Engineer: The target is a bacterial acylphosphatase: MDGSTRFLVSGKVQGVCFRAATRDEALRLGLRGHARNLPDGRVEVLAAGDSALIDRLAAWLRHGPPHARVDRVARSPADPGEAGADFSIG

The starting antibody Fv, numbered sequentially along each chain, is: VH: QVQLVQSGAEVKKPGASVKVSCKAFGYTSTSVYIHWVRQAPGQGLEWVGWIYIKFGKTNYAQKFQGRVTMTRDTSISTAYMELSRLRSDDTAVYYCARQHRYYPSLDIWGQGTMVTVSS VL: DIQMTQSPSSVSASVGDRVTIACRASESIMKLVNWYQQRPGKAPQLLIYAASRLQSGVPSRFSGSGSGTDFTLTINSLQPEDFATYYCQQPYSRPYTFGGGTKLEIK

Structure prediction before any mutation:
């Protein structure tokens, strides 16, 4: 079952390889979308694909890579058309 | 037809190294994970690790960290697994397998390579 | 490490029987379970992914169910080619462990 979800990740999440680690995990899971730094210090993660895999990514995002500190992961539905064919960093 | 073809059986002595090849046919994308899984005689399946072909990034089970090296040569569509400092309990069939694009399942398997370690 | 415990380790059955194989994860893995069939002397083949989805070309007599920690593979109306060893596997987190296997033998 396919879905599309936007995550807004708060904490010490920029400058700690968070986007690259997210891409690696998303690609391993077979998800498409992106991870982008926002001007307010958060990271936006868009994930499209199998809904169970999106849920697994959500669980991973709560911890992130070793040097990140994740304070909050907010999720909301997203338009699958926002995701390209791959998983990009921006 | 998508297929993974592995190199032939090997007989090695303890302390040696072995390098097994896994050649891909029937697809051209390098955006794929190749996993290695082994099976000792009469035993179950054991995950060794994977390589992401496009970038050569690897991930190994902790048990094999320091003894296994996975590489690839994209010009000939071939992945490799090298296991060093072999012991008798490394005797197993070693499989390569392709991860599906959209789910982390192993949808195509090589035929297996028997590696026998004996003194 | 997430341990995957299969039961039974072996089962004898006749052609036409229904067989259920259990797999338990040591912690929740949501629905991230794959099932593989390995015929004697052959490489494993994917049967089921995402706990319940049939791989292309797999007969409908195979089905899977479960979520969290408890999963089952069911084979309805066994055929001669179904006598094999079956493995569950979790792709949830490294290392991507397999169950110990269930050998299905002809009675």
């Amino acid at each position: 079952m396919d879905g599309s979800t936007r995550f807004l990740v708060s904490g010490k999440v920029q400058g700690v390889c968070f986007r690259a680690a997210t891409r690696d995990e998303a690609l391993r899971l077979g998800l498409r979308g992106h991870a982008r730094n926002l001007p307010d210090g958060r990271v936006e993660v868009l994930a499209a694909g199998d809904s169970a895999l999106i849920d697994r990514l959500a669980a991973w995002l709560r911890h992130g890579p070793p040097h990140a500190r994740v304070d909050r992961v907010a999720r909301s539905p997203a338009d699958p058309g926002e995701a390209g064919a791959d998983f990009s960093i921006g | 037809q998508v297929q993974l073809v592995q190199s032939g059986a090997e007989v090695k002595k303890p302390g040696a190294s072995v390098k097994v090849s896994c050649k891909a046919f029937g697809y051209t994308s390098t955006s794929v994970y190749i996993h290695w899984v082994r099976q000792a005689p009469g035993q179950g399946l054991e995950w060794v690790g994977w390589i992401y072909i496009k970038f050569g990034k690897t991930n190994y089970a902790q048990k094999f960290q320091g003894r296994v090296t996975m590489t690839r040569d994209t010009s000939i569509s071939t992945a490799y697994m090298e296991l060093s400092r072999l012991r008798s309990d490394d005797t197993a069939v070693y499989y390569c397998a392709r991860q599906h694009r959209y789910y982390p399942s192993l949808d195509i398997w090589g035929q297996g390579t028997m590696v026998t370690v004996s003194s | 490490d997430i341990q995957m415990t299969q039961s039974p380790s072996s089962v004898s059955a006749s052609v036409g029987d229904r067989v259920t194989i259990a797999c338990r994860a040591s912690e929740s893995i949501m629905k991230l379970v794959n099932w593989y069939q390995q015929r004697p002397g052959k490489a494993p083949q994917l049967l089921i992914y995402a706990a319940s989805r049939l791989q292309s070309g797999v007969p409908s007599r195979f089905s899977g169910s479960g979520s969290g920690t408890d999963f089952t593979l069911t084979i309805n109306s066994l055929q001669p080619e179904d006598f094999a060893t079956y493995y569950c596997q979790q792709p949830y987190s490294r290392p991507y462990t397999f169950g110990g296997g269930t050998k299905l033998e002809i009675k």

Analyst: All structures and binding outcomes here are predictions, with no measurements behind them.

Engineer: The first candidate is VH Tyr33Val + VH Pro104Leu. Tyr33, in CDR-H1, rests against target Leu27 and Arg28 and hydrogen-bonds to the Arg28 backbone. Pro104, in CDR-H3, meets target Leu29 and Leu53. Is the pair expected to increase affinity?

Analyst: No, a large decrease is expected, and no reliable binding pose emerges. Valine may be too small to replace the ring, or leucine may reshape the loop; their effects can't be separated.

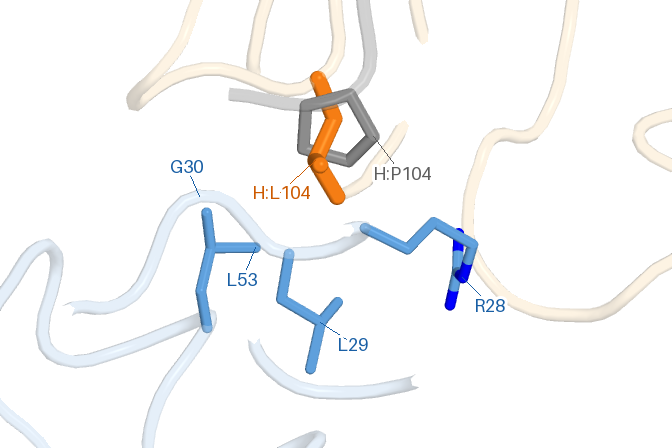
VH Pro104Leu, with the old side chain gray, the new one orange, and target Arg28, Leu29, Gly30 and Leu53 blue. In every panel, a dashed line is a polar contact in that particular model; only those that persist from model to model count as bonds in the text.

Engineer: VL Tyr92, in CDR-L3, lies against target Arg56, and its backbone hydrogen-bonds to target Arg28 and Arg56. Should I prioritize VL Tyr92Gln?

Analyst: No, predicted binding falls sharply, and the pose becomes uncertain. Glutamine offers the same backbone groups, so the ring probably matters, covering Arg56 and perhaps positioning the loop.

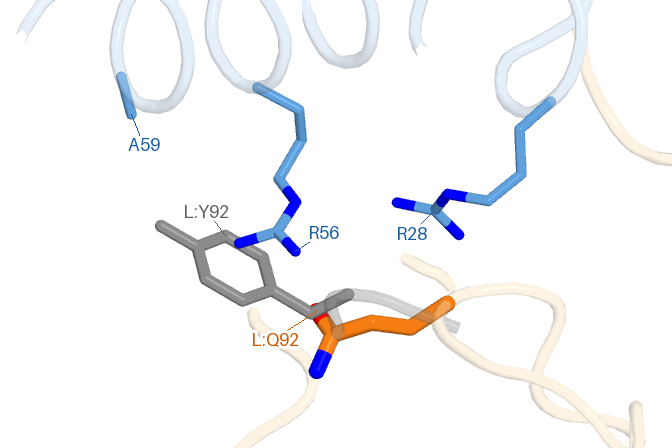
VL Tyr92Gln beside target Arg28, Arg56 and Ala59.

Engineer: Take VH Tyr103Phe + VL Met30Leu. The CDR-H3 tyrosine contacts target Leu53, and the CDR-L1 methionine contacts target Asp55 and Arg56. Which binds more tightly, this candidate or the starting design?

Analyst: The starting design, by a wide predicted margin. The candidate can't be placed reliably. Both replacements look conservative, but losing the hydroxyl or branching a flexible side chain could spoil the fit.

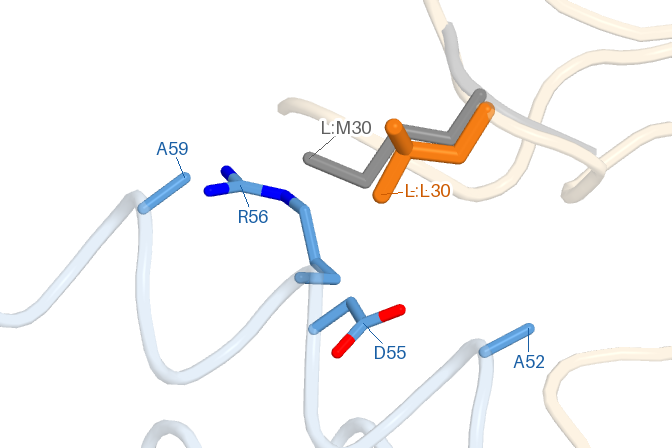
VL Met30Leu, overlaid on the earlier pose, with target Ala52, Asp55, Arg56 and Ala59.

Engineer: In VH Tyr103Lys + VL Leu32Phe, both original residues touch target Leu53, and the CDR-L1 leucine also meets target Ala52 and Arg56. How does this candidate bind?

Analyst: Far more weakly than the start, as modelled, with no dependable pose. Lysine may put charge against a hydrophobic patch, or phenylalanine may crowd the target helix.

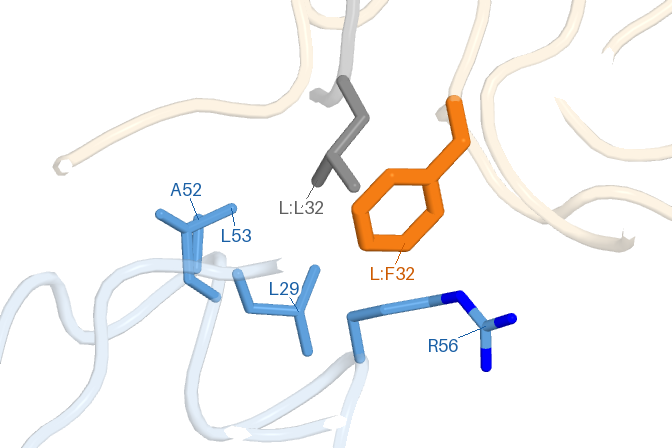
VL Leu32Phe among target Leu29, Ala52, Leu53 and Arg56.

Engineer: Next is VH Arg101Gly + VL Met30Thr + VL Tyr92Arg. Arg101, in CDR-H3, hydrogen-bonds to the backbone of target Ala85, while both VL residues contact target Arg56. Is stronger binding predicted?

Analyst: No, it is predicted to be much weaker, and its contacts are unresolved. An arginine beside Arg56 could be repelled, though a looser CDR-H3 or the shorter threonine could also contribute.

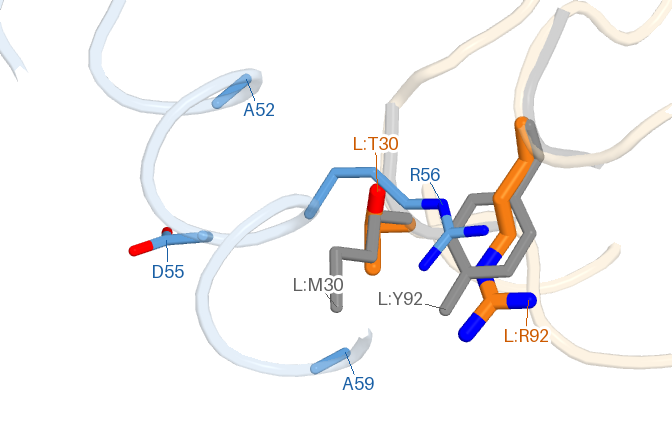
VL Met30Thr + VL Tyr92Arg, overlaid on the earlier pose, with target Ala52, Asp55, Arg56 and Ala59.

Engineer: VH Tyr102, in CDR-H3, only grazes target Leu29, Gly30 and Leu53. Would VH Tyr102Ile help or hurt?

Analyst: It is predicted to hurt badly, leaving no trustworthy pose. Those faint contacts don't explain the loss; perhaps a beta-branched residue distorts the loop.

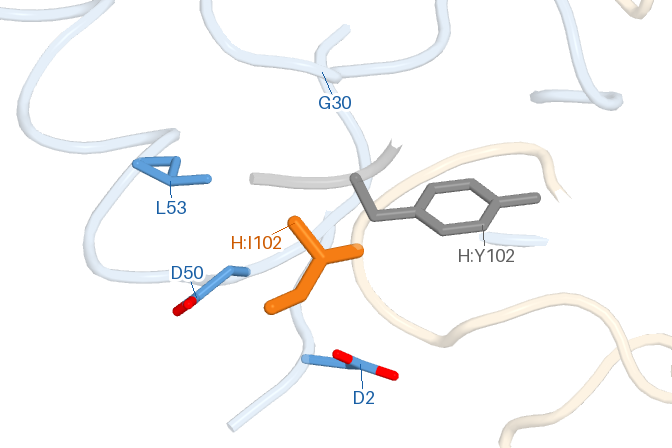
VH Tyr102Ile with target Asp2, Gly30, Asp50 and Leu53.

Engineer: VH Arg101Trp + VH Tyr102Asn replaces that same tyrosine and the arginine that reaches target Ala85. Is affinity expected to rise?

Analyst: No, a steep drop is expected, again without a settled pose. Tryptophan may not reproduce arginine's reach, or the loop may need its tyrosine. The start remains the best design so far.

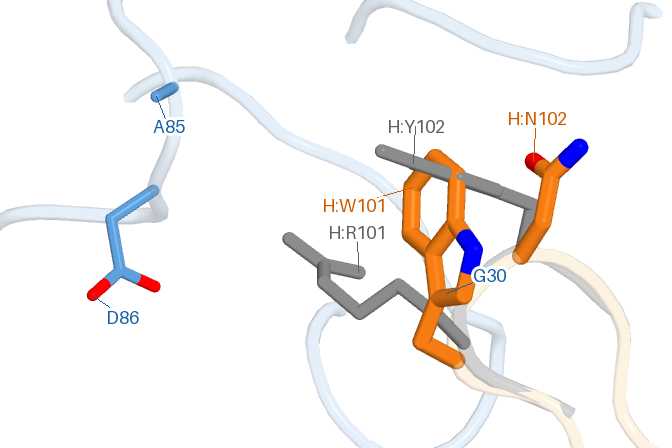
VH Arg101Trp + VH Tyr102Asn, overlaid on the earlier pose, with target Gly30, Ala85 and Asp86.

Engineer: Consider VH Tyr33Phe + VH His100Ser. Tyr33 has its ring on target Leu27 and Arg28 and a hydrogen bond to the latter's backbone. His100, in CDR-H3, makes no consistent target contact. Should I prioritize this?

Analyst: Yes, predicted binding rises, and both replacements carry forward. Phe33 keeps the packing without the hydrogen bond. VH Tyr52 gains contact with target Leu27, while VH Arg101 loses its bond to target Ala85. The ring seems to matter more than its hydroxyl, although either replacement could supply the gain.

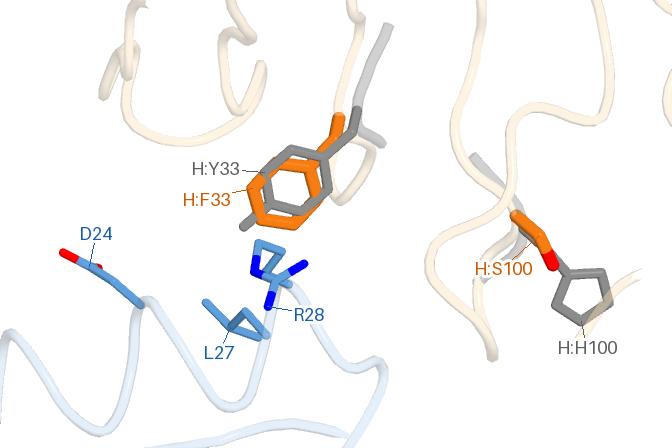
VH Tyr33Phe + VH His100Ser with target Asp24, Leu27 and Arg28.

Engineer: Now VH Ser31Ala + VH Tyr52Leu + VL Val33Leu. Tyr52, in CDR-H2, touches target Leu27; the others, in CDR-H1 and CDR-L1, have no lasting target contact. Which binds more tightly, this or the best design so far?

Analyst: This candidate is predicted to, so all three are kept. Leu52 just brushes target Asp24 and Leu27, the other two still lack steady contacts, and VH Lys57 now sits near the like-charged target Arg23. These contacts don't account for the improvement.

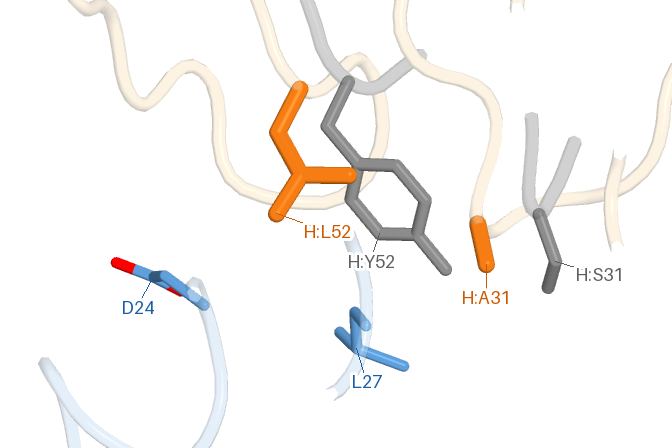
VH Tyr52Leu + VH Ser31Ala near target Asp24 and Leu27.

Engineer: VH Phe55, in CDR-H2, leans on target Arg23. How does VH Phe55Leu compare?

Analyst: It is modelled to bind more weakly than the best design so far. Leucine only skims target Arg23 and Asp24, suggesting that a flat aromatic face suits the arginine better.

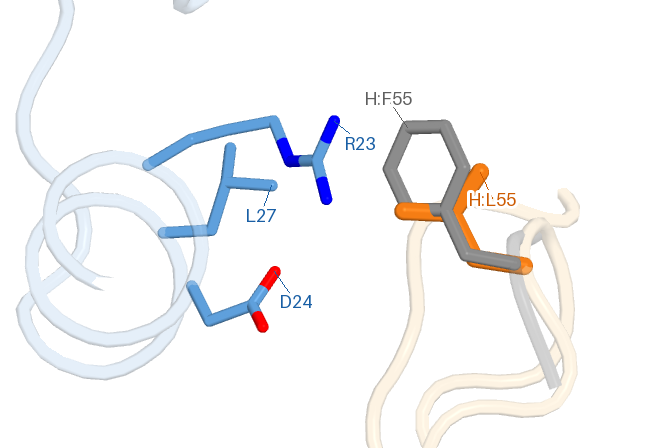
VH Phe55Leu beside target Arg23, Asp24 and Leu27.

Engineer: VH Arg101 now only brushes target Gly30 and Ala85, and the backbone of VL Pro91, in CDR-L3, hydrogen-bonds to target Arg28. Is VH Arg101Ile + VL Pro91Ala predicted to bind more strongly?

Analyst: No, computed binding is far weaker, with no clear pose. Proline's rigidity may hold that backbone toward Arg28, but isoleucine could equally disturb CDR-H3.

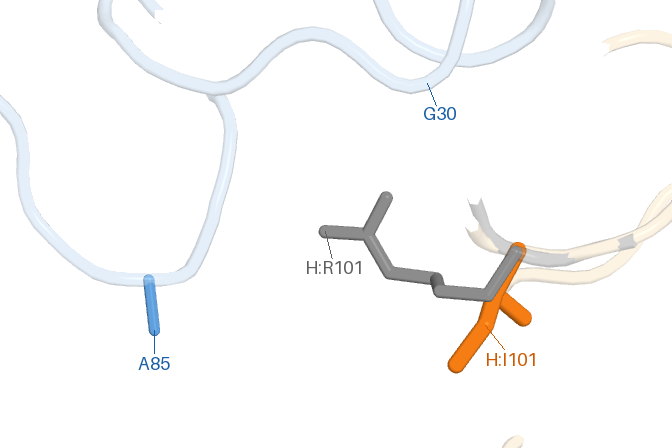
VH Arg101Ile, overlaid on the earlier pose, with target Gly30 and Ala85.

Engineer: VH Phe33 covers target Leu27 and Arg28. Would VH Phe33His help or hurt?

Analyst: It is expected to hurt greatly. Histidine keeps Arg28 but loses Leu27, and VH Phe55 loses its packing against target Arg23. A smaller, more polar ring probably serves the leucine poorly.

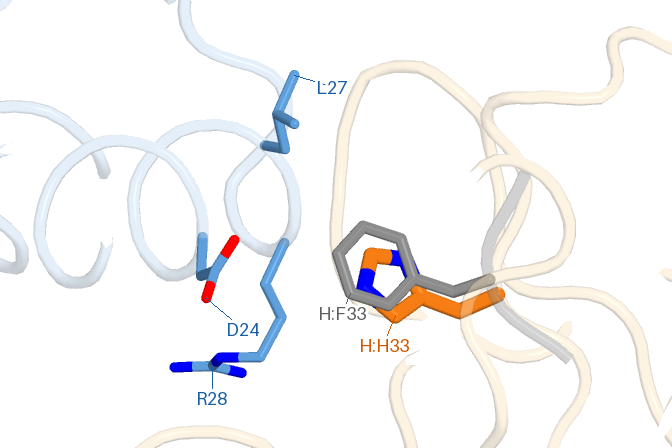
VH Phe33His with target Asp24, Leu27 and Arg28.

Engineer: VL Pro95, in CDR-L3, has no stable contact with the target. Is VL Pro95Ser expected to increase affinity?

Analyst: Yes, an increase is expected, and it joins the best design so far. Serine makes no steady contact either, but VL Ser93 gains a backbone hydrogen bond to target Arg28, and VL Arg94 settles against that same residue. Removing proline's constraint plausibly lets the loop close around Arg28.

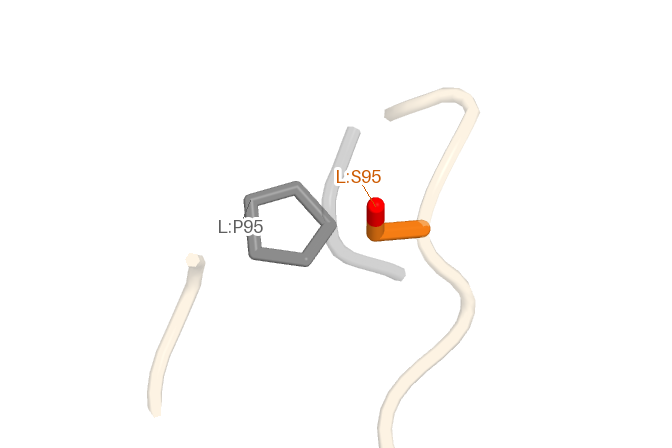
VL Pro95Ser, with no target residue near enough to draw.

Engineer: In CDR-H3, VH Gln99 hydrogen-bonds to the backbone of target Arg28, and VH Tyr102 still grazes target Leu29, Gly30 and Leu53. Should I prioritize VH Gln99Tyr + VH Tyr102Ser?

Analyst: No, predicted binding falls. Tyr99 keeps the bond and adds packing against Arg28, and Ser102 keeps the light contacts. However, VH Trp50 and VL Tyr96 lose their packing against Arg28, and Tyr96 its hydrogen bond too. The new ring may displace better partners, though the serine could share the blame.

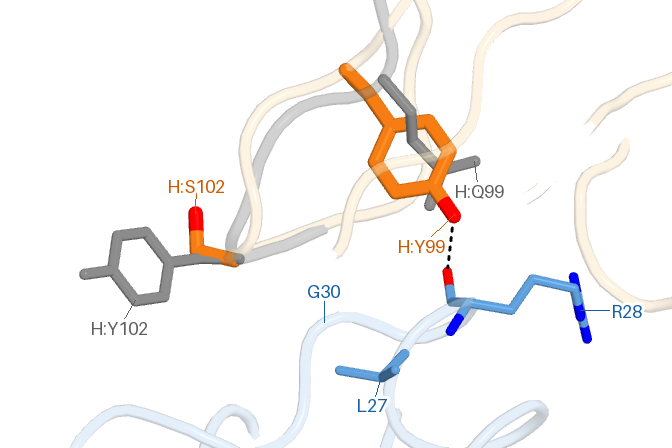
VH Gln99Tyr + VH Tyr102Ser with target Leu27, Arg28 and Gly30.

Engineer: VH Ser105Thr + VH Asp107Ala changes CDR-H3 residues with no regular target contact. Which binds more tightly, this or the best design so far?

Analyst: The predictions favor this candidate, and both replacements stay. Neither new residue steadily touches the target, but VH Tyr102 now meets target Arg32, and VH Tyr103 reaches target Asp50. The likely effect is indirect, through loop shape.

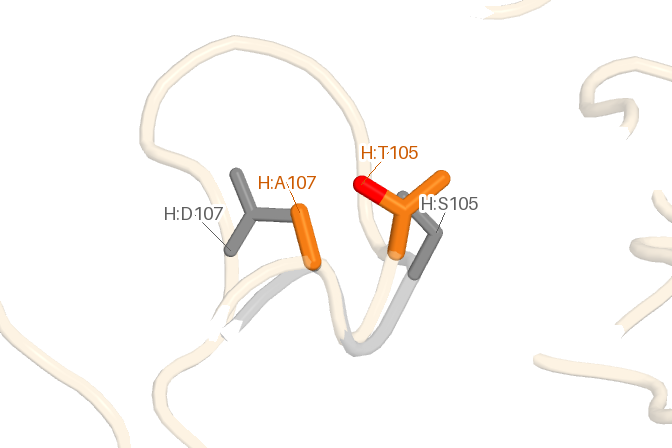
VH Ser105Thr + VH Asp107Ala, with no target residue near enough to draw.

Engineer: VH Ala31 now rests on target Leu27, while VL Ser95 still lacks a steady contact. How does VH Ala31Asn + VL Ser95Asn bind?

Analyst: About as well as the best design so far, as modelled, so neither is kept. Asn31 retains Leu27 and adds a hydrogen bond to target Asp86; Asn95 gains no contact. The cost of shedding water may offset the new bond.

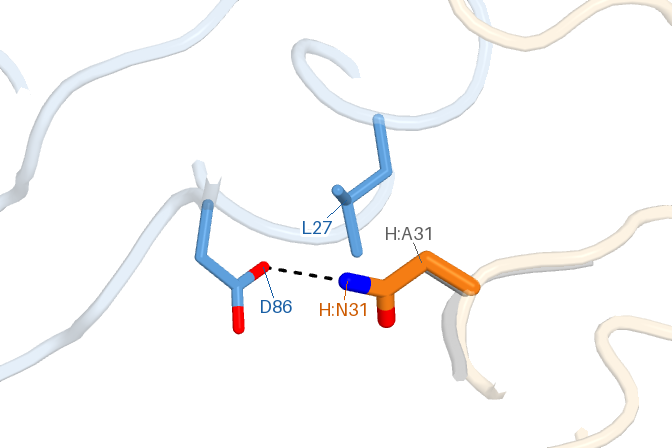
VH Ala31Asn with target Leu27 and Asp86.

Engineer: Which design is best overall?

Analyst: It carries VH Ser31Ala + Tyr33Phe + Tyr52Leu + His100Ser + Ser105Thr + Asp107Ala and VL Val33Leu + Pro95Ser. It is predicted to bind far better than the start, with a confidently modelled interface: VH: QVQLVQSGAEVKKPGASVKVSCKAFGYTSTAVFIHWVRQAPGQGLEWVGWILIKFGKTNYAQKFQGRVTMTRDTSISTAYMELSRLRSDDTAVYYCARQSRYYPTLAIWGQGTMVTVSS VL: DIQMTQSPSSVSASVGDRVTIACRASESIMKLLNWYQQRPGKAPQLLIYAASRLQSGVPSRFSGSGSGTDFTLTINSLQPEDFATYYCQQPYSRSYTFGGGTKLEIK

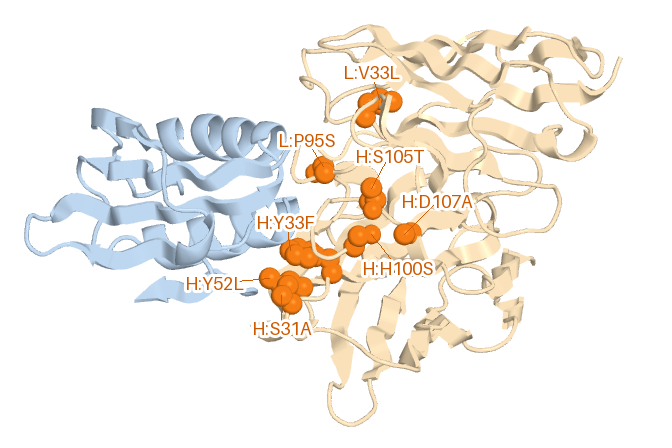
The final complex, with the target pale blue, the binder pale orange and side chains that differ from the start as orange spheres.

Engineer: What does this target want from a binder?

Analyst: The predictions favor enclosing target Arg28. VH Phe33, VH Trp50, VL Arg94 and VL Tyr96 pack around it, with hydrogen bonds from VH Gln99, VL Tyr96 and the backbone of VL residues 91 to 93. They also favor a hydrophobic aromatic ring at VH 33 for target Leu27, and aromatic faces at VH 55 and VL 92 for target Arg23 and Arg56.

VH Tyr103, VH Pro104 and VL Leu32 give target Leu53 hydrophobic cover, while salt bridges join VH Lys57 to target Asp24 and VL Arg53 to target Asp50.

The predictions argue against trading the rings at VH 33, 55 and 102 or VL 92 for smaller side chains and, less certainly, against bulk at VH 99 or disturbing the Leu53 patch. They favor keeping those contacts while adjusting nearby loop positions, such as VL 95 or the VH 105 and 107 pair, which appear to help their neighbors reach the target.